# Side-chain swaps in a nanobody against ribosomal RNA small subunit methyltransferase D

The site on this target, ribosomal RNA small subunit methyltransferase D from a Gammaproteobacteria bacterium, poses a problem of mixed chemistry. Nonpolar side chains lie among charged ones and exposed loop backbone, so a binder must cover greasy surface while leaving each polar group either a partner or access to water.

Target sequence: MNYATLMTPRPQERSVRIIGGKWRGRKIAFANGHSVRPTPSRIRETLFNWLQMDVVGARTLELFGGSGVLSFEALSRGALSADVVERDPRVSAAIEARRQELAADTVAVHTADASAWIRDATDVWDIVFVDPPFAESLLEPILQTLGPRVRAGGFVYAESAAPLPSEVIPGGFELHRQKRAASVHFALLRRQ

Starting nanobody (VHH) sequence: EVQLVESGGGLVQPGGSLRLSCTTSTSVSSLRAAGWYRQAPGKQRELVASITSSGSTLYADSMKGRFTISRDNARNTVFLEMNNLTTEDTAVYYCNAKFPLSGPGYYEYWGQGTQVTVSS

Here is the predicted structure of the unmutated complex.
């Protein structure tokens, strides 16, 4: 009896490419499953064009790590450091593996819940990325806590399923940029 | 109150070279980051090259192999060496410097700019 081994499809390696900077073209592999959805390259292109005057030398914070691609893109374009928060240990470990492959010594990966982590934080960042799972309704509560964590003149990037209502913009911030790409709305807020 | 003074711009023929200087009123050894940016008429200001406190350098893709950023701590100066210039390099070039605060964040300073014109 000749059993041909059934080819179970292997989970494909999922990756995104860094668009610009010193790592342009490098693939960032990320964990399969667990709803990891990296920010698309079109959105990243637009975002980092908006930030090109501000990313060099910046300390960045990514509160919902996922693939970590926003942090790695920022470092590729001259950011000084990144803190990346991700609550799923398997996803966090994948980010850490990419950090090691890139020798990105100024990235710190924190396995933690974003809401709890930012509540206890005392640091101040230049650029904060906030891309929570839309179904968890985390965006507004986190935005309302960020004022003390963002430098005057610094930025918050937010992704959402709908345009960001003006009442969700925390005091001391202004809407600096916004755009829609397909079903994703994204905005850049500037701290006054 | 850090002041940045750019110099070294001017008119040059295609294929020519220029060296831009950005002299700071304080030590460049304390820089968090410094960079050269440029703005051509009708275009957005764009990064040309940057250097961090660790000495790590970054260049925009179109400048790869033609431009070199460096710093001279003794002279408090950041340099941009520009070679093989083309008319597409015509722009005002700005020095930017970011200095750390004793706490979080940084002070950011811009020079007034120096014109580079590459005539065809």
């Amino acid at each position: 009896m000749n059993y041909a081994t059934l080819m179970t499809p292997r989970p494909q390696e999922r990756s995104v490419r860094i668009i610009g900077g010193k790592w342009r073209g490098r693939k960032i592999a990320f964990a399969n499953g667990h709803s990891v959805r990296p920010t698309p390259s079109r959105i990243r292109e637009t975002l980092f064009n908006w930030l090109q005057m501000d990313v060099v030398g910046a300390r960045t914070l990514e509160l919902f790590g996922g693939s970590g691609v926003l942090s790695f893109e920022a470092l590729s374009r001259g950011a000084l450091s990144a803190d990346v928060v991700e609550r799923d240990p398997r996803v966090s470990a994948a980010i850490e593996a990419r950090r090691q492959e890139l020798a990105a010594d100024t990235v710190a990966v924190h396995t933690a819940d974003a809401s709890a982590w930012i509540r206890d934080a005392t640091d101040v960042w230049d650029i904060v990325f906030v891309d929570p799972p839309f179904a968890e309704s985390l965006l507004e509560p986190i935005l309302q806590t960020l004022g003390p964590r963002v430098r005057a003149g610094g930025f918050v990037y937010a992704e959402s399923a709908a345009p960001l209502p003006s009442e969700v913009i925390p005091g001391g911030f202004e809407l600096h940029r916004q755009k829609r790409a397909a079903s994703v709305h994204f905005a850049l807020l500037r701290r006054q | 109150e850090v002041q940045l003074v750019e110099s070294g711009g001017g008119l040059v023929q295609p294929g020519g070279s220029l060296r831009l200087s950005c002299t700071t009123s304080t030590s460049v050894s304390s820089l968090r980051a410094a960079g050269w940016y440029r703005q051509a008429p009708g275009k957005q200001r764009e990064l040309v090259a940057s250097i961090t406190s660790s000495g790590s350098t970054l260049y925009a893709d179109s400048m790869k192999g033609r431009f070199t950023i460096s710093r001279d701590n003794a002279r408090n100066t950041v340099f941009l060496e520009m070679n093989n210039l083309t008319t597409e390099d015509t722009a005002v070039y700005y020095c930017n410097a970011k200095f750390p605060l004793s706490g979080p964040g940084y002070y950011e300073y811009w020079g007034q700019g120096t014109q580079v014109t590459v005539s065809s």

All structures and binding outcomes here are computed predictions, with no measurements behind them. Residues are numbered sequentially along each chain, not by an antibody scheme. Every swap is in the binder, and each mutant is compared with its parent, the best design up to that point.

In the starting model, all three binding loops (CDR1, CDR2 and CDR3) reach the target, as does the framework. Binder Tyr37, Arg45 and Trp110 gather around target Met53, binder Leu47 meets target Val56, and binder Asp61 forms a salt bridge with target Arg24.

## 1. Position 56

The first mutant has arginine in place of Ser56, a CDR2 residue with no steady target contact. The result is a large loss of predicted affinity, and the parent stays.

The mutant cannot be placed on the target with confidence. A long, positive side chain may be repelled by nearby target Lys22.

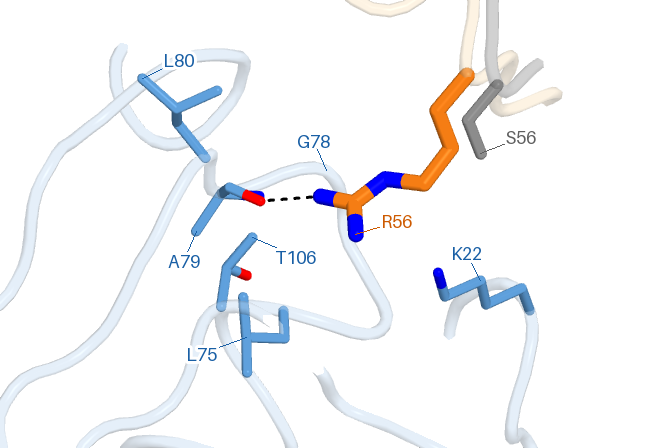
Arginine in place of Ser56, with the old side chain gray, the new one orange, and target Lys22, Leu75, Gly78 and Leu80 among the residues in blue. Dashes in these pictures mark polar contacts in a single prediction; only those that persist from model to model count as bonds in the text.

## 2. Positions 50 and 104

Leucine in place of Ser50 (CDR2) comes with valine in place of Pro104 (CDR3). The old residues rest against target Val56 and Val124, respectively. We would expect binding to be much weaker than the parent's.

No reliable bound arrangement emerges. Leucine may crowd target Val56, or losing proline may loosen CDR3, but the effects cannot be separated.

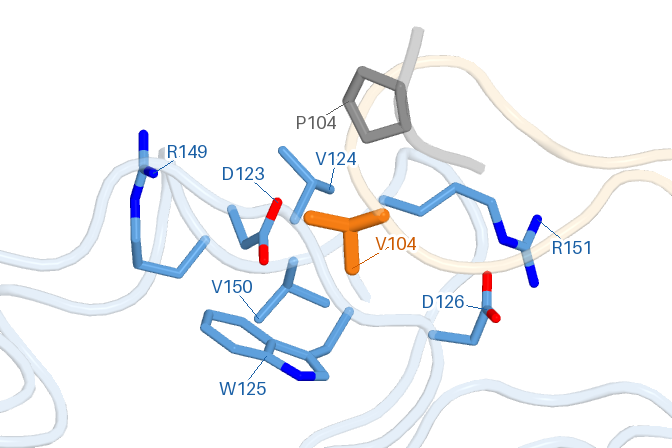
Valine in place of Pro104, laid onto the parent's pose near target Val124, Asp126 and Arg151.

## 3. Positions 33 and 56

This mutant has phenylalanine in place of Ala33, a CDR1 residue touching target Val56, and aspartate in place of the binder's uncontacted Ser56. It is predicted to be a far weaker binder than the parent.

Its position on the target is uncertain. An aromatic ring probably overfills the space of alanine's methyl group, though the aspartate may also contribute.

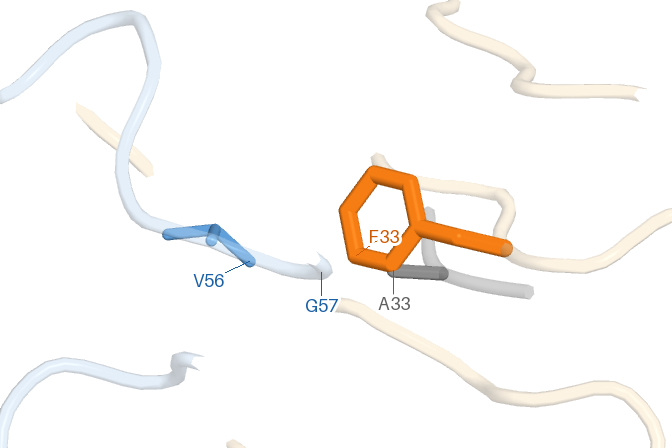
Phenylalanine in place of Ala33, beside target Val56 and Gly57.

## 4. Position 33

Here serine in place of Ala33 is examined alone, at the same contact with target Val56. Predicted binding is greatly diminished.

The model again settles on no dependable complex. Serine adds only a hydroxyl, so the position appears sensitive to polarity, to even a little extra bulk, or to both. Burying an unpaired hydroxyl against valine is generally costly.

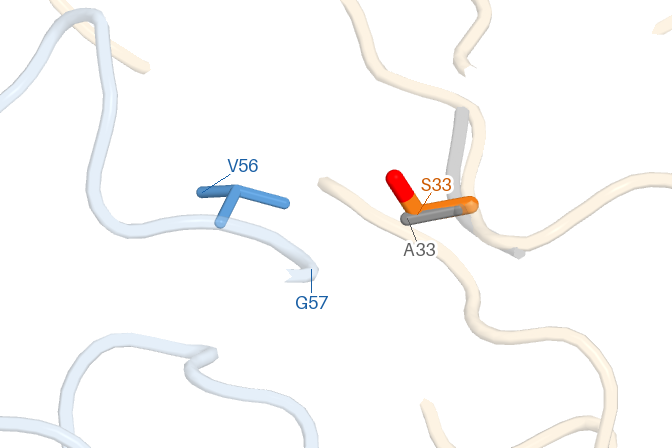
Serine in place of Ala33, beside target Val56 and Gly57.

## 5. Positions 30 and 53

The swaps are asparagine in place of Ser30 (CDR1), which has no lasting contact, and glycine in place of Ser53 (CDR2), which grazes target Leu80. Modelled association is favored over the parent's, and this mutant becomes the new parent.

Neither new residue holds a steady contact with the target, so the contacts do not explain the gain, and neither swap can take sole credit.

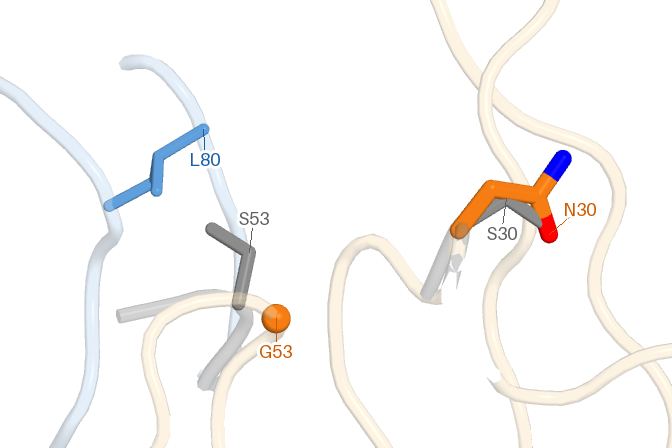
Glycine in place of Ser53 and asparagine in place of Ser30, with target Leu80.

## 6. Positions 100 and 104

CDR3 receives serine in place of Pro100, which has no regular target partner, and glycine in place of Pro104, which lies against target Val124. Predicted affinity comes out near parity, and the parent is kept.

Neither new residue engages the target, and binder Glu108 no longer sits close to the like-charged target Asp54. Relief of that repulsion might offset the lost proline contact.

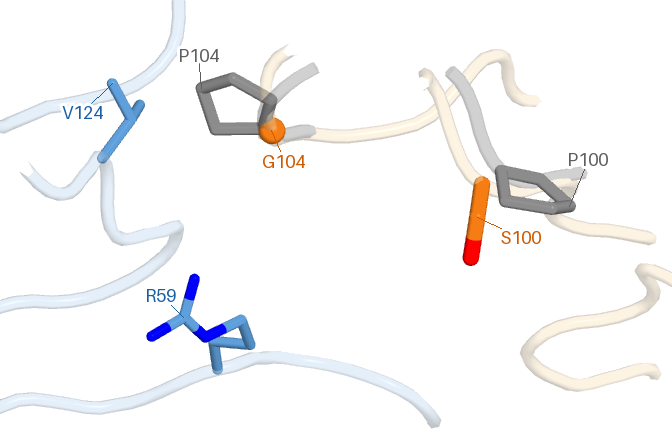
Glycine in place of Pro104 and serine in place of Pro100, with target Arg59 and Val124.

## 7. Positions 32 and 50

Tyrosine in place of Arg32 (CDR1) is paired with aspartate in place of Ser50, the neighbor of target Val56. The arginine forms a salt bridge with target Asp126, hydrogen-bonds to the backbone of target Gly57, and lies along target Arg59 and Leu80. We would expect much weaker binding than the parent's.

No trustworthy pose is found. Tyrosine cannot replace the salt bridge, and aspartate brings charge to a nonpolar contact, so either could be responsible.

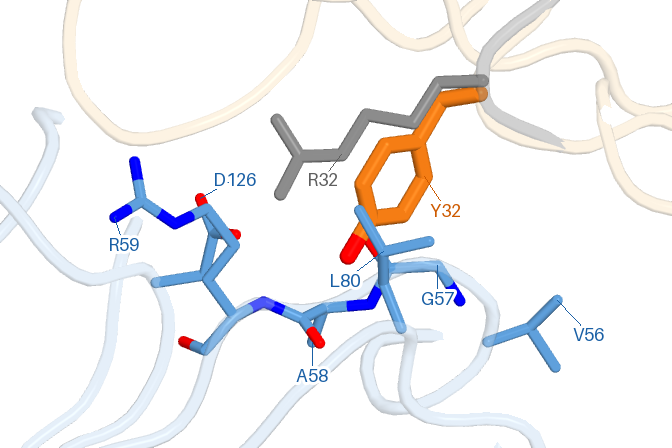
Tyrosine in place of Arg32, laid onto the parent's pose near target Gly57, Arg59, Leu80 and Asp126.

## 8. Positions 98 and 106

This CDR3 mutant carries arginine in place of Lys98 and glycine in place of Tyr106. The lysine hydrogen-bonds to the backbone of target Val56, while the tyrosine contacts target Asp126 and Arg151 and hydrogen-bonds to the latter. The mutant is computed to be a far weaker binder than the parent.

Its binding geometry is unresolved. Glycine removes the ring and its hydroxyl, and arginine's broader head may not fit where lysine meets the backbone.

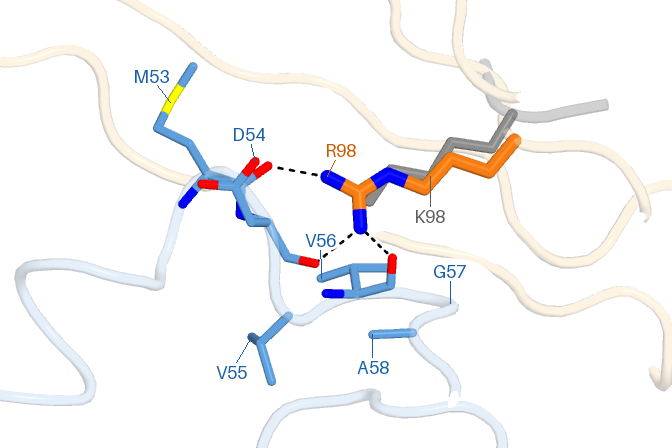
Arginine in place of Lys98, with the target stretch from Met53 to Ala58.

## 9. Positions 58 and 108

Here glycine in place of Leu58 (CDR2) is examined with glycine in place of Glu108 (CDR3). The leucine covers target Gly21, Lys22 and Arg77, and the glutamate lies near target Asp54. Modelled binding is sharply diminished.

The mutant has no convincing placement. Any benefit from removing the like charge is presumably outweighed by lost leucine packing or a more flexible backbone.

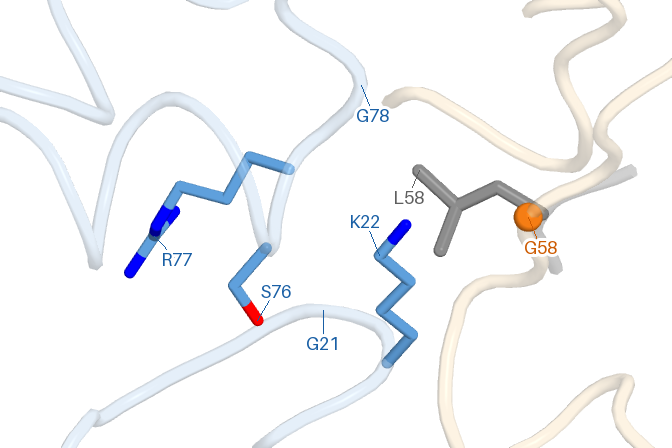
Glycine in place of Leu58, near target Gly21, Lys22 and Arg77.

## 10. Positions 53 and 100

Serine in place of Gly53 restores the starting residue, and serine in place of Pro100 accompanies it. Neither old residue keeps a target contact. Predicted association is favored over the parent's, giving a new parent with Asn30 and Ser100.

Binder Ser53 brushes target Leu80, while Ser100 has no steady partner. Elsewhere, binder Ser56 gains a hydrogen bond to target Lys22, binder Ser50 eases away from target Val56, and binder Glu108 is no longer close to target Asp54. That last change occurs in both mutants introducing Ser100, suggesting that CDR3 relaxes away from the repulsion, although neither swap is isolated.

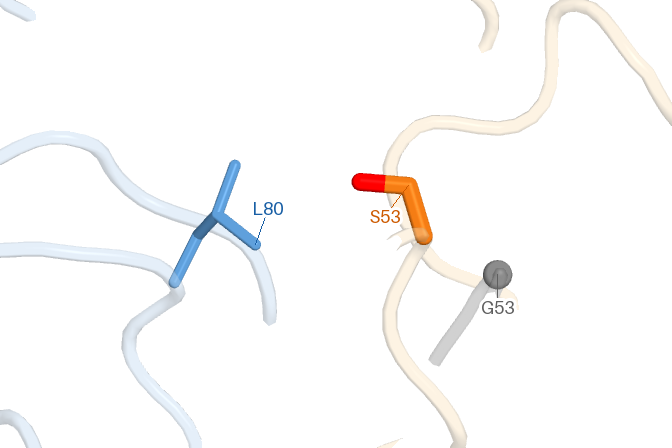
Serine in place of Gly53, with target Leu80.

## 11. Positions 50 and 54

CDR2 takes arginine in place of Ser50 and tyrosine in place of Ser54. These serines only skim target Val56 and Leu80, respectively. The pair brings a large loss of predicted affinity.

No well-defined complex results. Both replacements are bulky, and a light contact need not mean that there is room to grow.

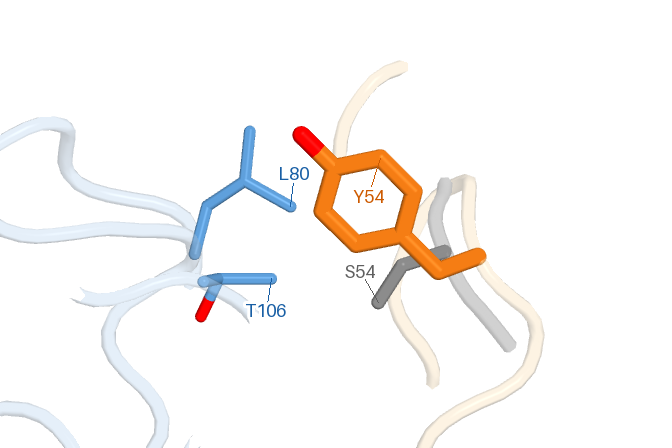
Tyrosine in place of Ser54, laid onto the parent's pose near target Leu80 and Thr106.

## 12. Position 58

Valine in place of Leu58 shortens the side chain lying against target Gly21, Lys22 and Arg77. We would expect stronger binding than the parent's, and the swap is carried forward.

Valine keeps the contacts with target Lys22 and Arg77 and gives up the one with Gly21. Its compact shape may fit their hydrocarbon stems better, or its preference for extended backbone may steady this part of the binder.

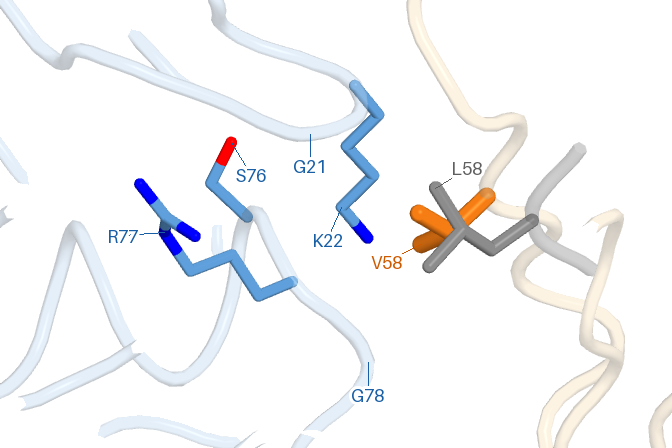
Valine in place of Leu58, near target Gly21, Lys22 and Arg77.

## 13. Position 104

Isoleucine in place of Pro104 alters the residue resting on target Val124. This mutant is predicted to be a much weaker binder than the parent.

Isoleucine makes only glancing contact with target Val124 and Arg151. Binder Tyr106 gains contact with target Asp126, but binder Lys98 loses a hydrogen bond that the parent makes to the backbone of target Met53. The branched side chain may distort CDR3, which would fit both the earlier loss with valine and the parity with glycine, though each of those came with a second swap.

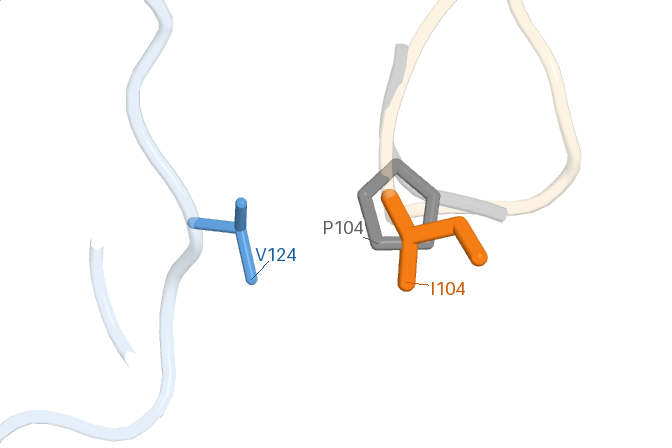
Isoleucine in place of Pro104, with target Val124.

## 14. Positions 32 and 106

Here lysine in place of Arg32 is examined with aspartate in place of Tyr106. The arginine engages target Gly57, Arg59, Leu80 and Asp126, and the tyrosine leans on and hydrogen-bonds to target Arg151. Computed binding is greatly diminished.

The mutant's contacts cannot be assigned reliably. Lysine keeps the charge but may be unable to bridge target Gly57 and Asp126, while aspartate loses the ring and could repel that same Asp126.

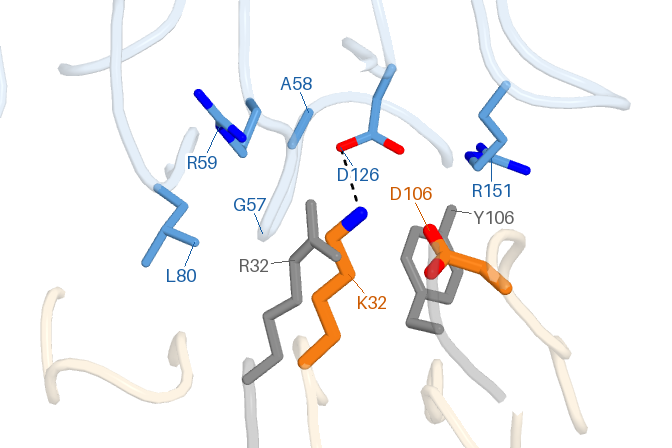
Lysine in place of Arg32 and aspartate in place of Tyr106, with target Gly57, Arg59, Leu80, Asp126 and Arg151.

## 15. Position 50

This mutant has glutamate in place of Ser50, which in the current parent again sits against target Val56. Its predicted association is strongly disfavored relative to the parent's.

No credible bound structure is obtained. This single swap implicates position 50 directly, probably because a longer, charged side chain is hard to accommodate against valine.

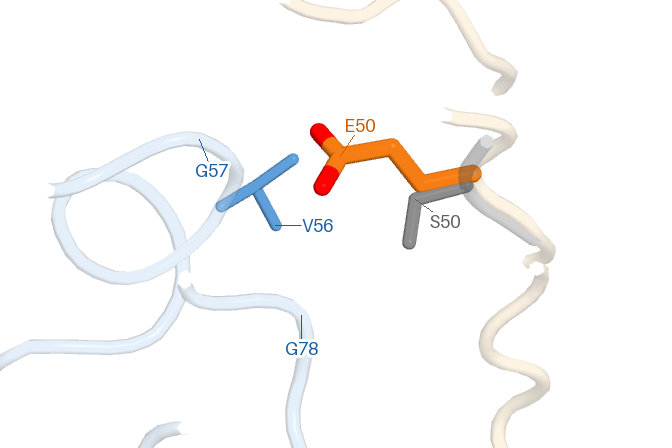
Glutamate in place of Ser50, laid onto the parent's pose near target Val56, Gly57 and Gly78.

## 16. Positions 32 and 50

Methionine in place of Arg32 changes the partner of target Gly57, Arg59, Leu80 and Asp126, and threonine in place of Ser50 adds a methyl group beside target Val56. The outcome is a large loss of predicted affinity.

The binding mode is left undetermined. Methionine can offer packing but no salt bridge, which may be enough to explain the loss, so tolerance for threonine remains unknown.

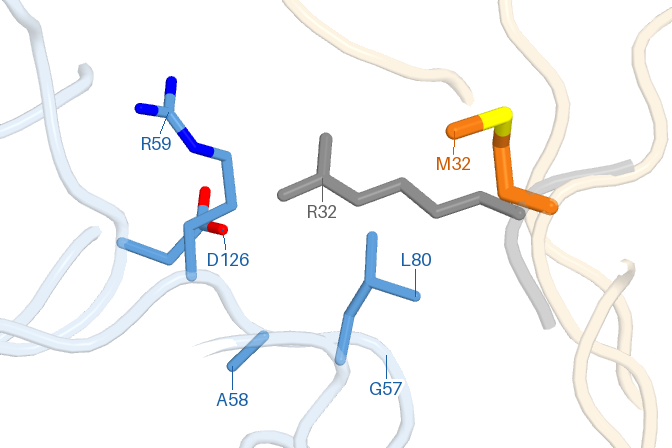
Methionine in place of Arg32, laid onto the parent's pose near target Gly57, Arg59, Leu80 and Asp126.

## 17. Position 107

Aspartate in place of Tyr107 changes a CDR3 residue with no persistent target contact. We would expect binding to be stronger than the parent's, and the swap is kept.

The aspartate has no steady contact either, so direct interactions do not account for the gain. An effect on loop shape or overall charge is possible.

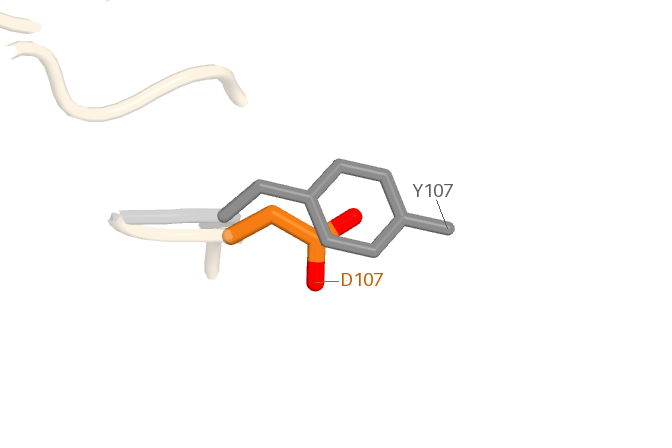
Aspartate in place of Tyr107, with no target residue close enough to be drawn.

## The resulting design and what the target favors

Mutant 17 is the best design overall, with a confidently modelled interface and predicted binding far better than the start's. It carries asparagine in place of Ser30, valine in place of Leu58, serine in place of Pro100 and aspartate in place of Tyr107.

Final sequence: EVQLVESGGGLVQPGGSLRLSCTTSTSVSNLRAAGWYRQAPGKQRELVASITSSGSTVYADSMKGRFTISRDNARNTVFLEMNNLTTEDTAVYYCNAKFSLSGPGYDEYWGQGTQVTVSS

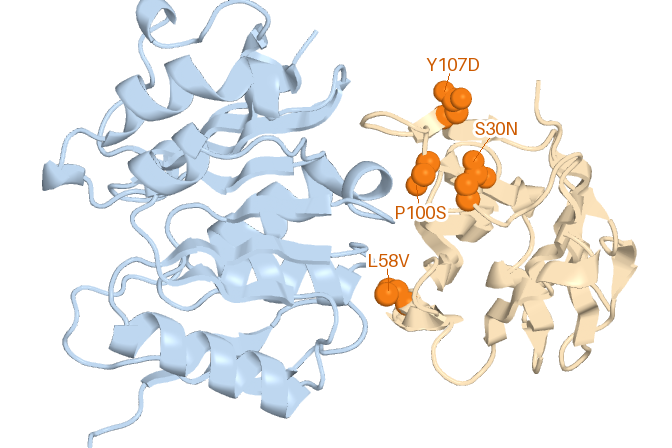
The whole final complex, with the target pale blue, the binder pale orange, and side chains that differ from the start as orange spheres.

The predictions favor small, uncharged binder residues against target Val56: alanine at 33 and serine at 50. Around them, binder Leu47 also covers that valine, binder Tyr37, Arg45 and Trp110 surround target Met53, and binder Asp61 pairs with target Arg24. These framework contacts appear in both the first and final models, but no swap tests them.

The favored designs retain Arg32 to reach target Asp126 and the Gly57 backbone, Lys98 to bond to the backbone of target Met53 and Val56, and Tyr106 to meet target Arg151, although these positions are changed only in pairs. They also have a compact nonpolar valine at 58 against target Lys22 and Arg77, a serine at 56 bonding to that lysine, and proline at 104 against target Val124.

The predictions argue against bulk or charge at binder position 50, even a hydroxyl at 33, arginine at 56 and isoleucine at 104. Three of the four retained swaps make no steady target contact, so the approach they favor is to preserve the central contacts and vary the loop residues around them.